The target was Krasavietz (kra) from Drosophila melanogaster, possibly just one domain of it: KLHKAQASQEAKRELQQALIDDINDEKPYNEITSDIKDFSQRTNIPDHEIIVIIWSTIMSLGEWNKKEELVTDQAVRHLKNYCPLLQAFASTDRSELALILKVQEFCYENMNFMKAFQKIILLFYKTEVLSEEIILRWYKEGHSNKGKMHFLEQMRKFVEWLQSAEEESESE

The starting binder was an antibody Fv: VH: EVQLVESGAEVKKPGSSVKVSCKASGGTFSIYAISWVRQAPGQGLEWMGRIIPIWDEAKYAQKFQGRVTITADESTSTAYMELSSLRSEDTAVYYCARDDEFYFDYMDVWGQGTTVTVSS VL: QSALTQPASVSGSLGQSVTISCTGTSSDVGGYNYVSWYQQHPGKAPNLMIYEVSNRPGVSNRFSGSKSGNTASLTISGLQAEDEADYYCSSYTSSNTYVFGGGTKLTVL

The two are predicted to dock like this:
Amino acid sequence: KLHKAQASQEAKRELQQALIDDINDEKPYNEITSDIKDFSQRTNIPDHEIIVIIWSTIMSLGEWNKKEELVTDQAVRHLKNYCPLLQAFASTDRSELALILKVQEFCYENMNFMKAFQKIILLFYKTEVLSEEIILRWYKEGHSNKGKMHFLEQMRKFVEWLQSAEEESESE
Amino acid sequence: EVQLVESGAEVKKPGSSVKVSCKASGGTFSIYAISWVRQAPGQGLEWMGRIIPIWDEAKYAQKFQGRVTITADESTSTAYMELSSLRSEDTAVYYCARDDEFYFDYMDVWGQGTTVTVSS
Amino acid sequence: QSALTQPASVSGSLGQSVTISCTGTSSDVGGYNYVSWYQQHPGKAPNLMIYEVSNRPGVSNRFSGSKSGNTASLTISGLQAEDEADYYCSSYTSSNTYVFGGGTKLTVL
Repeated sequence: KLHKAQASQEAKRELQQALIDDINDEKPYNEITSDIKDFSQRTNIPDHEIIVIIWSTIMSLGEWNKKEELVTDQAVRHLKNYCPLLQAFASTDRSELALILKVQEFCYENMNFMKAFQKIILLFYKTEVLSEEIILRWYKEGHSNKGKMHFLEQMRKFVEWLQSAEEESESE
Repeated sequence: EVQLVESGAEVKKPGSSVKVSCKASGGTFSIYAISWVRQAPGQGLEWMGRIIPIWDEAKYAQKFQGRVTITADESTSTAYMELSSLRSEDTAVYYCARDDEFYFDYMDVWGQGTTVTVSS
Repeated sequence: QSALTQPASVSGSLGQSVTISCTGTSSDVGGYNYVSWYQQHPGKAPNLMIYEVSNRPGVSNRFSGSKSGNTASLTISGLQAEDEADYYCSSYTSSNTYVFGGGTKLTVL
């Protein structure tokens, strides 16, 4: 069990490096996606673990501003470029929830990103990386305890907007 | 298909304020940015600021900081731009525009423009 | 508040090509791939022609955009009479604002 967990961690580090190499080589996203899918098949790493590695790798490539008011727009601009890659691996409810939880963790652990969460989630909603259903599930009970009160309050108006669009005929 | 319709022309005295409205129809309002851009007679375009209505989040160009207030009313799908302490140099056509992609870099739907004339 | 520099006017003959330049700094045109071009006919609102340096929002492929360093370019090929208009570049800035160029009047001869 421990050796299997260590071997899985080695494969994940190898995937991260392969992704960095593909991005540095300026490969088109369809080729990067194929490379990752081949790796995933050889190593049996599921999409909900792949998408988290993609997120972490993409964010490691940024040179982030220390000022909170500047980093949010910087992050959205950076992530916009990689949404096609993230979407390719947002294949299940599990993978979408894993992504939003990783974003929550990232923003909690990086103080300059504390106010960026809602804009990142909005970007992922508009680019169809995250579905309405999974955002609502995260809000209701799928979130972690990391900064819970802060991120739930941050998301409140967006979630209310999503809910009114779903309940328009009954909530009037 | 989103459409933006602005309020009618205004004539104002120096030192007063003007509030221009921009009503959106035919699409989603609250989660897109609305920018305000003005154009003085015979001159170029000048970005004034923007709002993201769902969060009531406004950002202003430095030149207008302190004189401009941009707000939104989600219930009516209407954005507002109020410019105070008017001067003759503020005579311009005032456009609202929606940014349909990520709030940053392109304004794809424009209002028809509101002429504001500041004269003594 | 950086101003983007455009030539005041350019001209070209029917069927030919023209290029309009837009020069900024590393804090706007050079630092980001968020450069847009707008066409404005007299008395009308601007119309988006190019976004993200080179992408077309469903407009004619006679319009193309590019960037090198701090200078963006709009090229209009196969000039037609209706291309006669004012053209503005715009860029996102490091201050999270937009700026416009001063505009270029295109005359079709």

H: and L: mark the binder's heavy and light chains, numbered sequentially rather than by an antibody scheme. Residues without a prefix are the target's.

The site was helical, with hydrophobic Val76, Leu122, Leu123, Phe158 and Trp161 among charged Asp73, Arg77, Lys80, Lys119, Lys126 and Lys157. Initially, the CDR-H1 and CDR-H2 loops covered Leu122 and Trp161, CDR-H3 stretched between Val76 and Lys126, and the light chain met Asp73 and Arg77. All structures and outcomes here were computed from models of the interface, not measured. Each mutant was built on, and compared with, the best design so far: the baseline.

The first mutant changed H:Glu101 to Tyr and H:Phe104 to Trp, and predicted affinity fell. In CDR-H3, the glutamate had grazed Lys80 while the phenylalanine lay against Val76 and Arg77. Larger rings may have been hard to accommodate, but the mutant could not be placed reliably enough to tell.

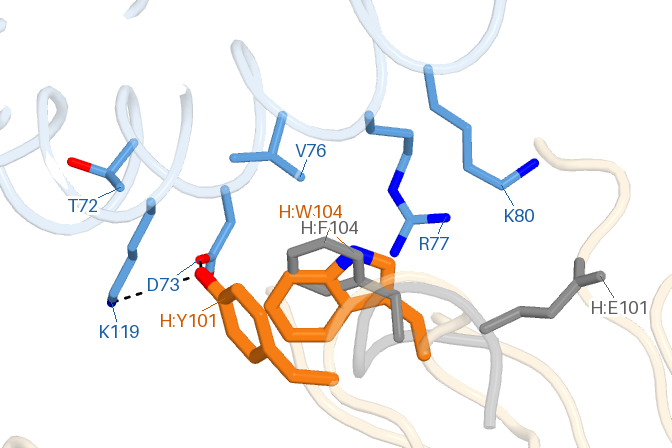
H:Phe104 to Trp and H:Glu101 to Tyr, with old side chains in gray, new ones in orange, and target residues including Val76, Arg77 and Lys80 in blue. Dashes in these pictures mark polar contacts in a single prediction; the text follows the consensus of the predictions, so the two can differ.

Changing H:Tyr32 to Phe, H:Ser35 to His and H:Arg50 to Gly also lowered predicted affinity. The tyrosine had rested on Lys126, the arginine had brushed Asp73, and the serine had no lasting contact. No dependable binding geometry emerged to show which change was responsible.

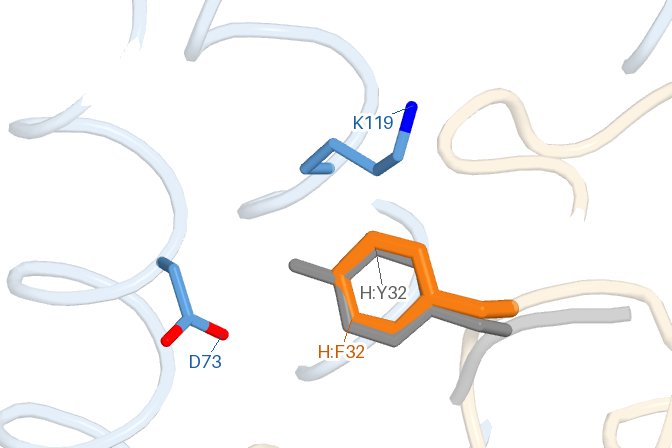
H:Tyr32 to Phe with Asp73 and Lys119, the old binder overlaid on the new pose.

With H:Thr28 to Tyr and H:Arg50 to Gly, predicted affinity rose sharply. In CDR-H1, the tyrosine kept threonine's contact with Trp161 and also reached Ala165, plausibly covering more nonpolar surface. In CDR-H2, glycine removed a bulky positive side chain that had hardly engaged this lysine-rich site. Meanwhile, H:Tyr103 moved from Leu122 to Val76, which H:Phe104 released. Either change could have driven the gain, and both entered the baseline.

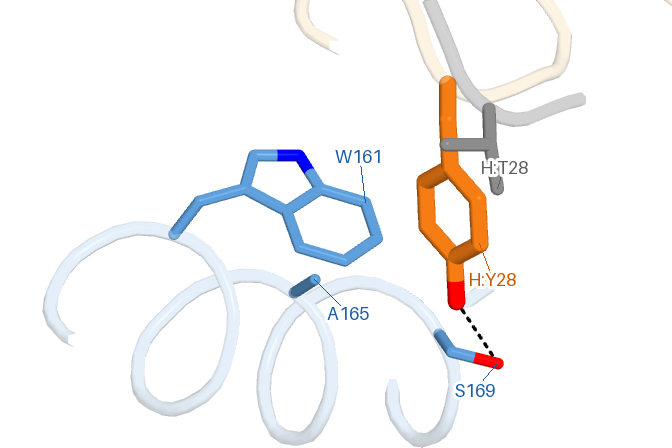
H:Thr28 to Tyr with Trp161, Ala165 and Ser169.

The next mutant combined H:Tyr28 to Thr, H:Ser35 to His and H:Asp105 to Glu, leaving predicted affinity about level. Threonine held Trp161 but lost Ala165, histidine made no regular contact, and the glutamate in CDR-H3 preserved aspartate's salt bridge to Lys80. A hydrogen bond gained between H:Trp55 and Gln118 may have offset the lost packing. The baseline stayed.

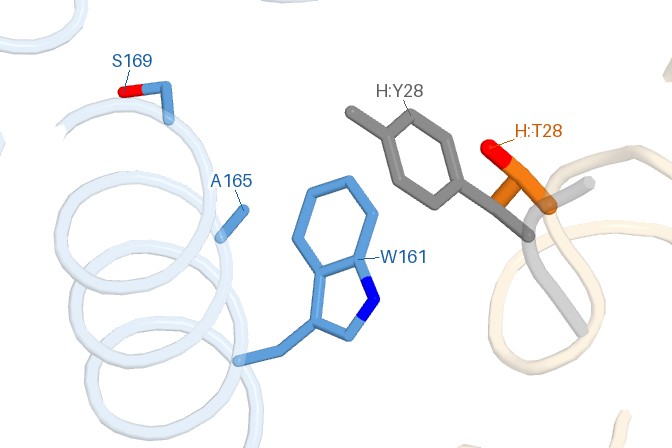
H:Tyr28 to Thr with Trp161, Ala165 and Ser169.

After H:Tyr28 to Ile and H:Ala33 to Thr, predicted affinity was again little changed. Isoleucine traded Trp161 and Ala165 for Ser169, while H:Thr33 found no steady partner. H:Ser30 picked up Trp161 and a hydrogen bond to Glu168, but H:Glu74 lost its salt bridge to Lys157. These shifts may have cancelled out, and neither change was kept.

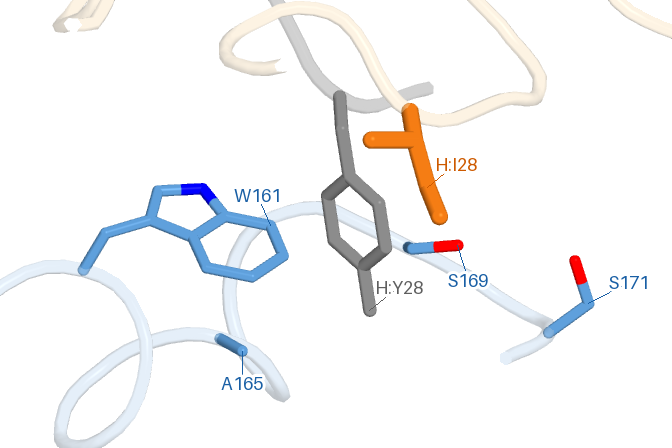
H:Tyr28 to Ile with Trp161, Ala165, Ser169 and Ser171.

Taking H:Gly27 to Tyr, H:Ser35 to His and L:Ser94 to Gly made predicted affinity fall steeply. Of the original residues, only L:Ser94 in CDR-L3 had even skimmed the target, at Leu70. The mutant's placement was uncertain, and such sparse contacts did not explain the loss.

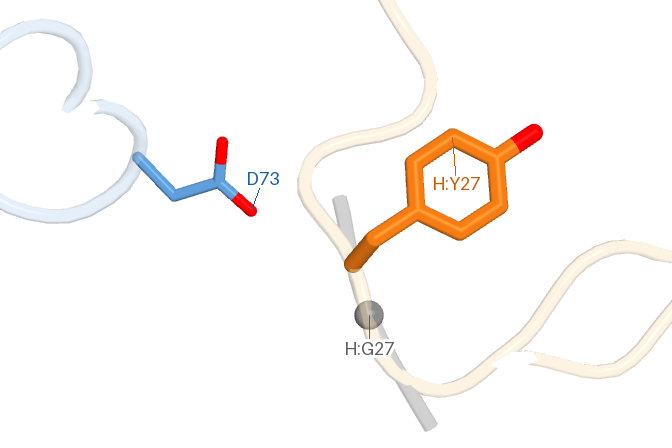
H:Gly27 to Tyr with Asp73, the old binder overlaid on the new pose.

When H:Tyr28 to Thr and H:Ser35 to His were tried as a pair, predicted affinity dropped a long way. Tyrosine's packing on Trp161 and Ala165 was removed, and no trustworthy arrangement was found. Yet the same pair had been tolerated alongside H:Asp105 to Glu. Both acids could bridge to Lys80, so that contact did not account for the difference.

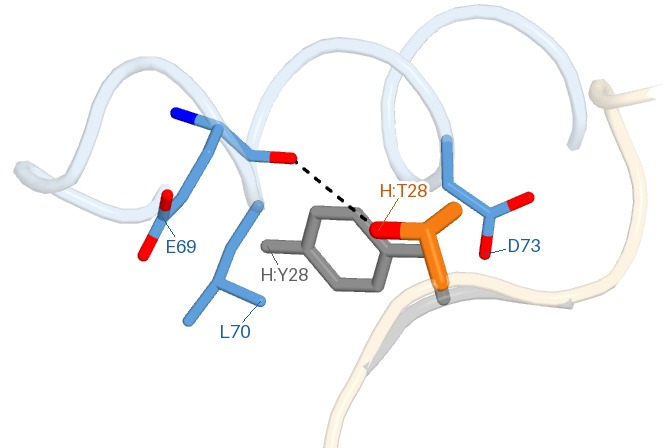
H:Tyr28 to Thr with Glu69, Leu70 and Asp73, the old binder overlaid on the new pose.

Another mutant carried H:Gly27 to Tyr, H:Trp55 to Phe, H:Lys59 to Tyr and L:Ser95 to Glu, and its predicted affinity rose. In CDR-H2, the smaller H:Phe55 ring stayed on Gln118 and Leu122 but left Lys119. H:Tyr59 gave up lysine's salt bridge to Asp73 for a glancing contact with Lys119. L:Glu95 just reached Leu70, and H:Tyr27 had no consistent partner.

The binder also shifted, bringing H:Asp100 into a salt bridge with Lys126, H:Glu101 against that lysine and H:Phe102 onto Tyr125, while some CDR-H1 and CDR-H2 packing was lost. The benefit may have come from this reseating of CDR-H3. All four changes were carried forward.

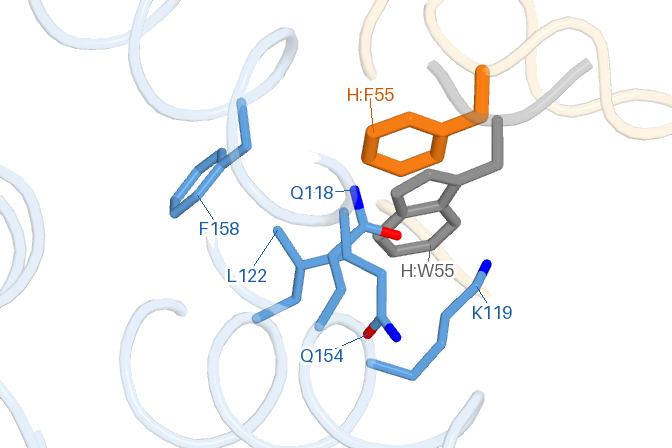
H:Trp55 to Phe with Gln118, Lys119, Leu122 and Phe158.

Reverting H:Tyr28 to Thr and H:Phe55 to Trp brought a large fall in predicted affinity. The tyrosine had by then only brushed Glu168, whereas the phenylalanine had sat on Gln118 and Leu122. Perhaps the shifted interface no longer suited tryptophan, but without a reliable model of the complex that remained a guess.

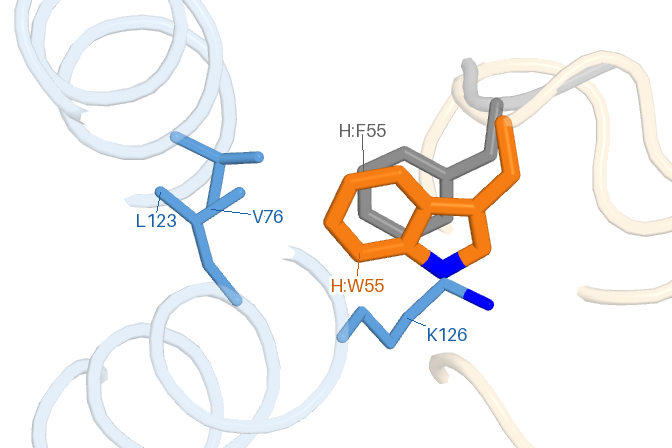
H:Phe55 to Trp with Val76, Leu123 and Lys126, the old binder overlaid on the new pose.

With H:Tyr28 to Thr, H:Ile54 to Leu and L:Ser94 to Gly, predicted affinity probably fell. Threonine settled on Trp161, leucine retained isoleucine's contact with that ring, and glycine lightly met Asp73. The binder moved and L:Asn96 lost its packing on Asp73, a possible cost. The baseline was retained.

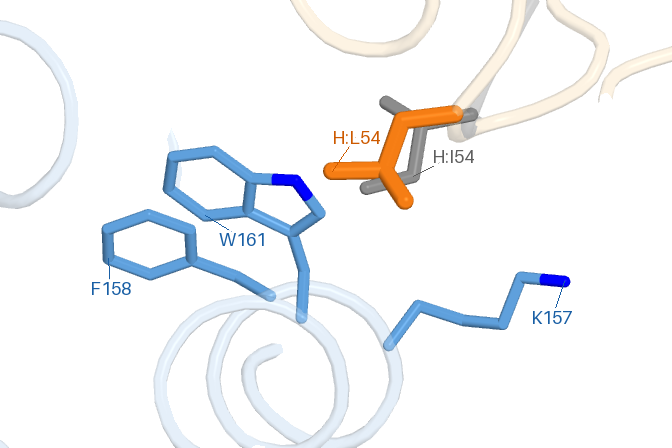
H:Ile54 to Leu with Lys157, Phe158 and Trp161.

Combining H:Ile54 to Leu, H:Asp100 to Ser, L:Thr93 to Ala and L:Ser94 to Gly raised predicted affinity. As the binder repositioned, H:Leu54 kept Trp161 and added Phe158 and a backbone hydrogen bond to Lys157. H:Ser30 gained Trp161, and H:Ile31 gained Leu122 and a backbone hydrogen bond to Lys126. Neither light-chain position steadily touched the target.

This closer fit apparently outweighed losing the H:Asp100 salt bridge to Lys126 and some CDR-H3 packing. Leucine branches farther from the backbone than isoleucine and may have suited the aromatic patch, but it had also appeared in the previous mutant, so it could not take sole credit. This became the baseline.

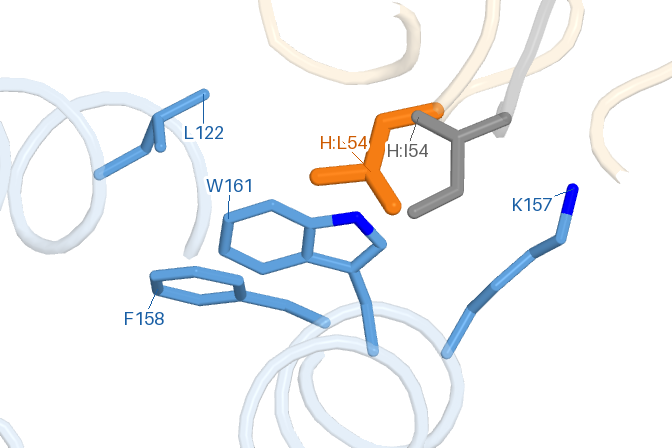
H:Ile54 to Leu with Leu122, Lys157, Phe158 and Trp161.

On this background, H:Tyr28 to Thr and H:Ser35 to His left predicted affinity essentially unchanged. Threonine lay on Trp161 as tyrosine had, and histidine again found no partner. L:Tyr92 gained packing on Asp73 while H:Ile31 lost Leu122. Other contacts around Trp161 may have made the tyrosine dispensable, but the pair was not adopted.

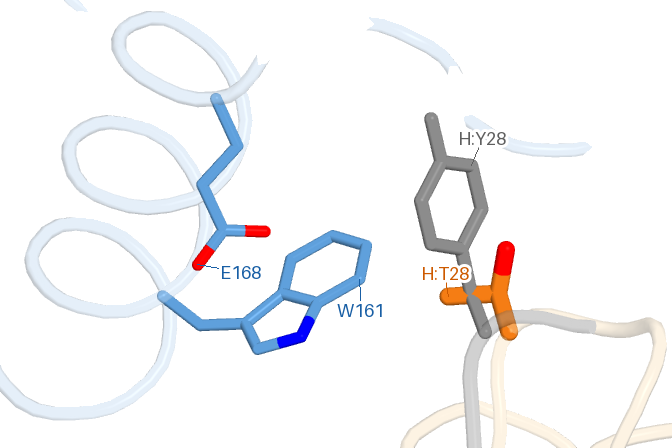
H:Tyr28 to Thr with Trp161 and Glu168.

Changing H:Ile31 to Leu, H:Ile52 to Glu and H:Phe55 to Asp sent predicted affinity far down. H:Leu31 kept Leu122 but exchanged Lys126 and Trp161 for Tyr125. H:Asp55 formed a salt bridge to Lys119 in place of the ring's packing, and both new acids lay near Asp73. In the shifted complex, H:Leu54 also lost Lys157 and Phe158. Charge repulsion and lost hydrophobic contact likely both contributed.

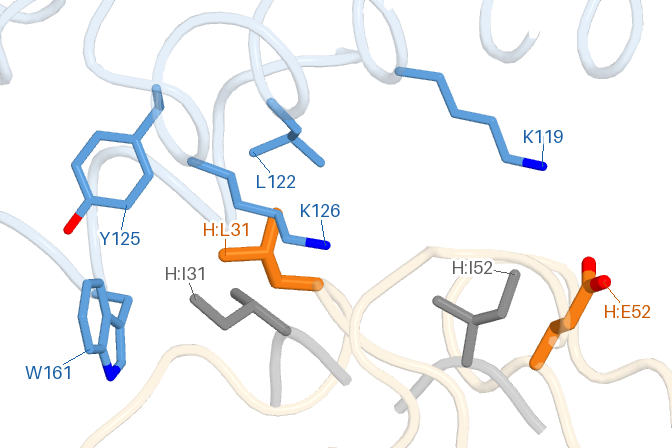
H:Ile31 to Leu and H:Ile52 to Glu with Lys119, Leu122, Tyr125, Lys126 and Trp161.

In CDR-H3, H:Tyr103 to Gln and H:Phe104 to Asp cut predicted affinity heavily. The tyrosine had rested against Val76 and Arg77, and the phenylalanine had made a backbone hydrogen bond to Arg77. The mutant had no convincing placement, but polar side chains plausibly made poor substitutes for rings beside a valine and arginine's long, flat-ended side chain.

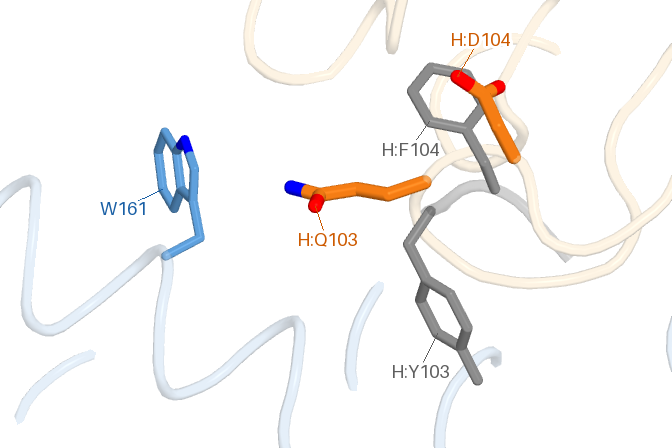
H:Tyr103 to Gln and H:Phe104 to Asp with Trp161, the old binder overlaid on the new pose.

The best design therefore carried H:Tyr27, H:Tyr28, H:Gly50, H:Leu54, H:Phe55, H:Tyr59, H:Ser100, L:Ala93, L:Gly94 and L:Glu95. Its interface was confidently modelled, and its predicted affinity was far above the start.

Its sequence was: VH: EVQLVESGAEVKKPGSSVKVSCKASGYYFSIYAISWVRQAPGQGLEWMGGIIPLFDEAYYAQKFQGRVTITADESTSTAYMELSSLRSEDTAVYYCARDSEFYFDYMDVWGQGTTVTVSS VL: QSALTQPASVSGSLGQSVTISCTGTSSDVGGYNYVSWYQQHPGKAPNLMIYEVSNRPGVSNRFSGSKSGNTASLTISGLQAEDEADYYCSSYAGENTYVFGGGTKLTVL

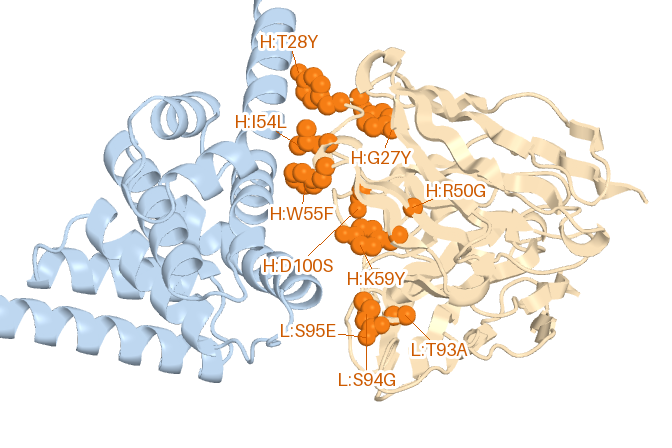
The final complex, with the target in pale blue, the binder in pale orange and side chains that differ from the start as orange spheres.

For this target, the predictions favored hydrophobic coverage of Leu122, Phe158 and Trp161, supplied by aliphatic H:Ile31 and H:Leu54 and aromatic H:Phe55. H:Tyr28 added to it, though smaller residues sometimes served as well. They also favored an aromatic CDR-H3, with H:Phe102 spanning Val76, Leu122 and Leu123, and H:Tyr103 and H:Phe104 joining L:Tyr34 and L:Tyr92 around Arg77.

Around that core, the preferred design paired acids with lysines: H:Glu57 with Lys119, H:Glu74 with Lys157, and H:Glu101 with Lys80 and Lys126. The predictions argued against crowding Asp73 with acids or trading interface rings for polar side chains, even to gain a salt bridge. Because changes always came in groups, these preferences were best supported in combination.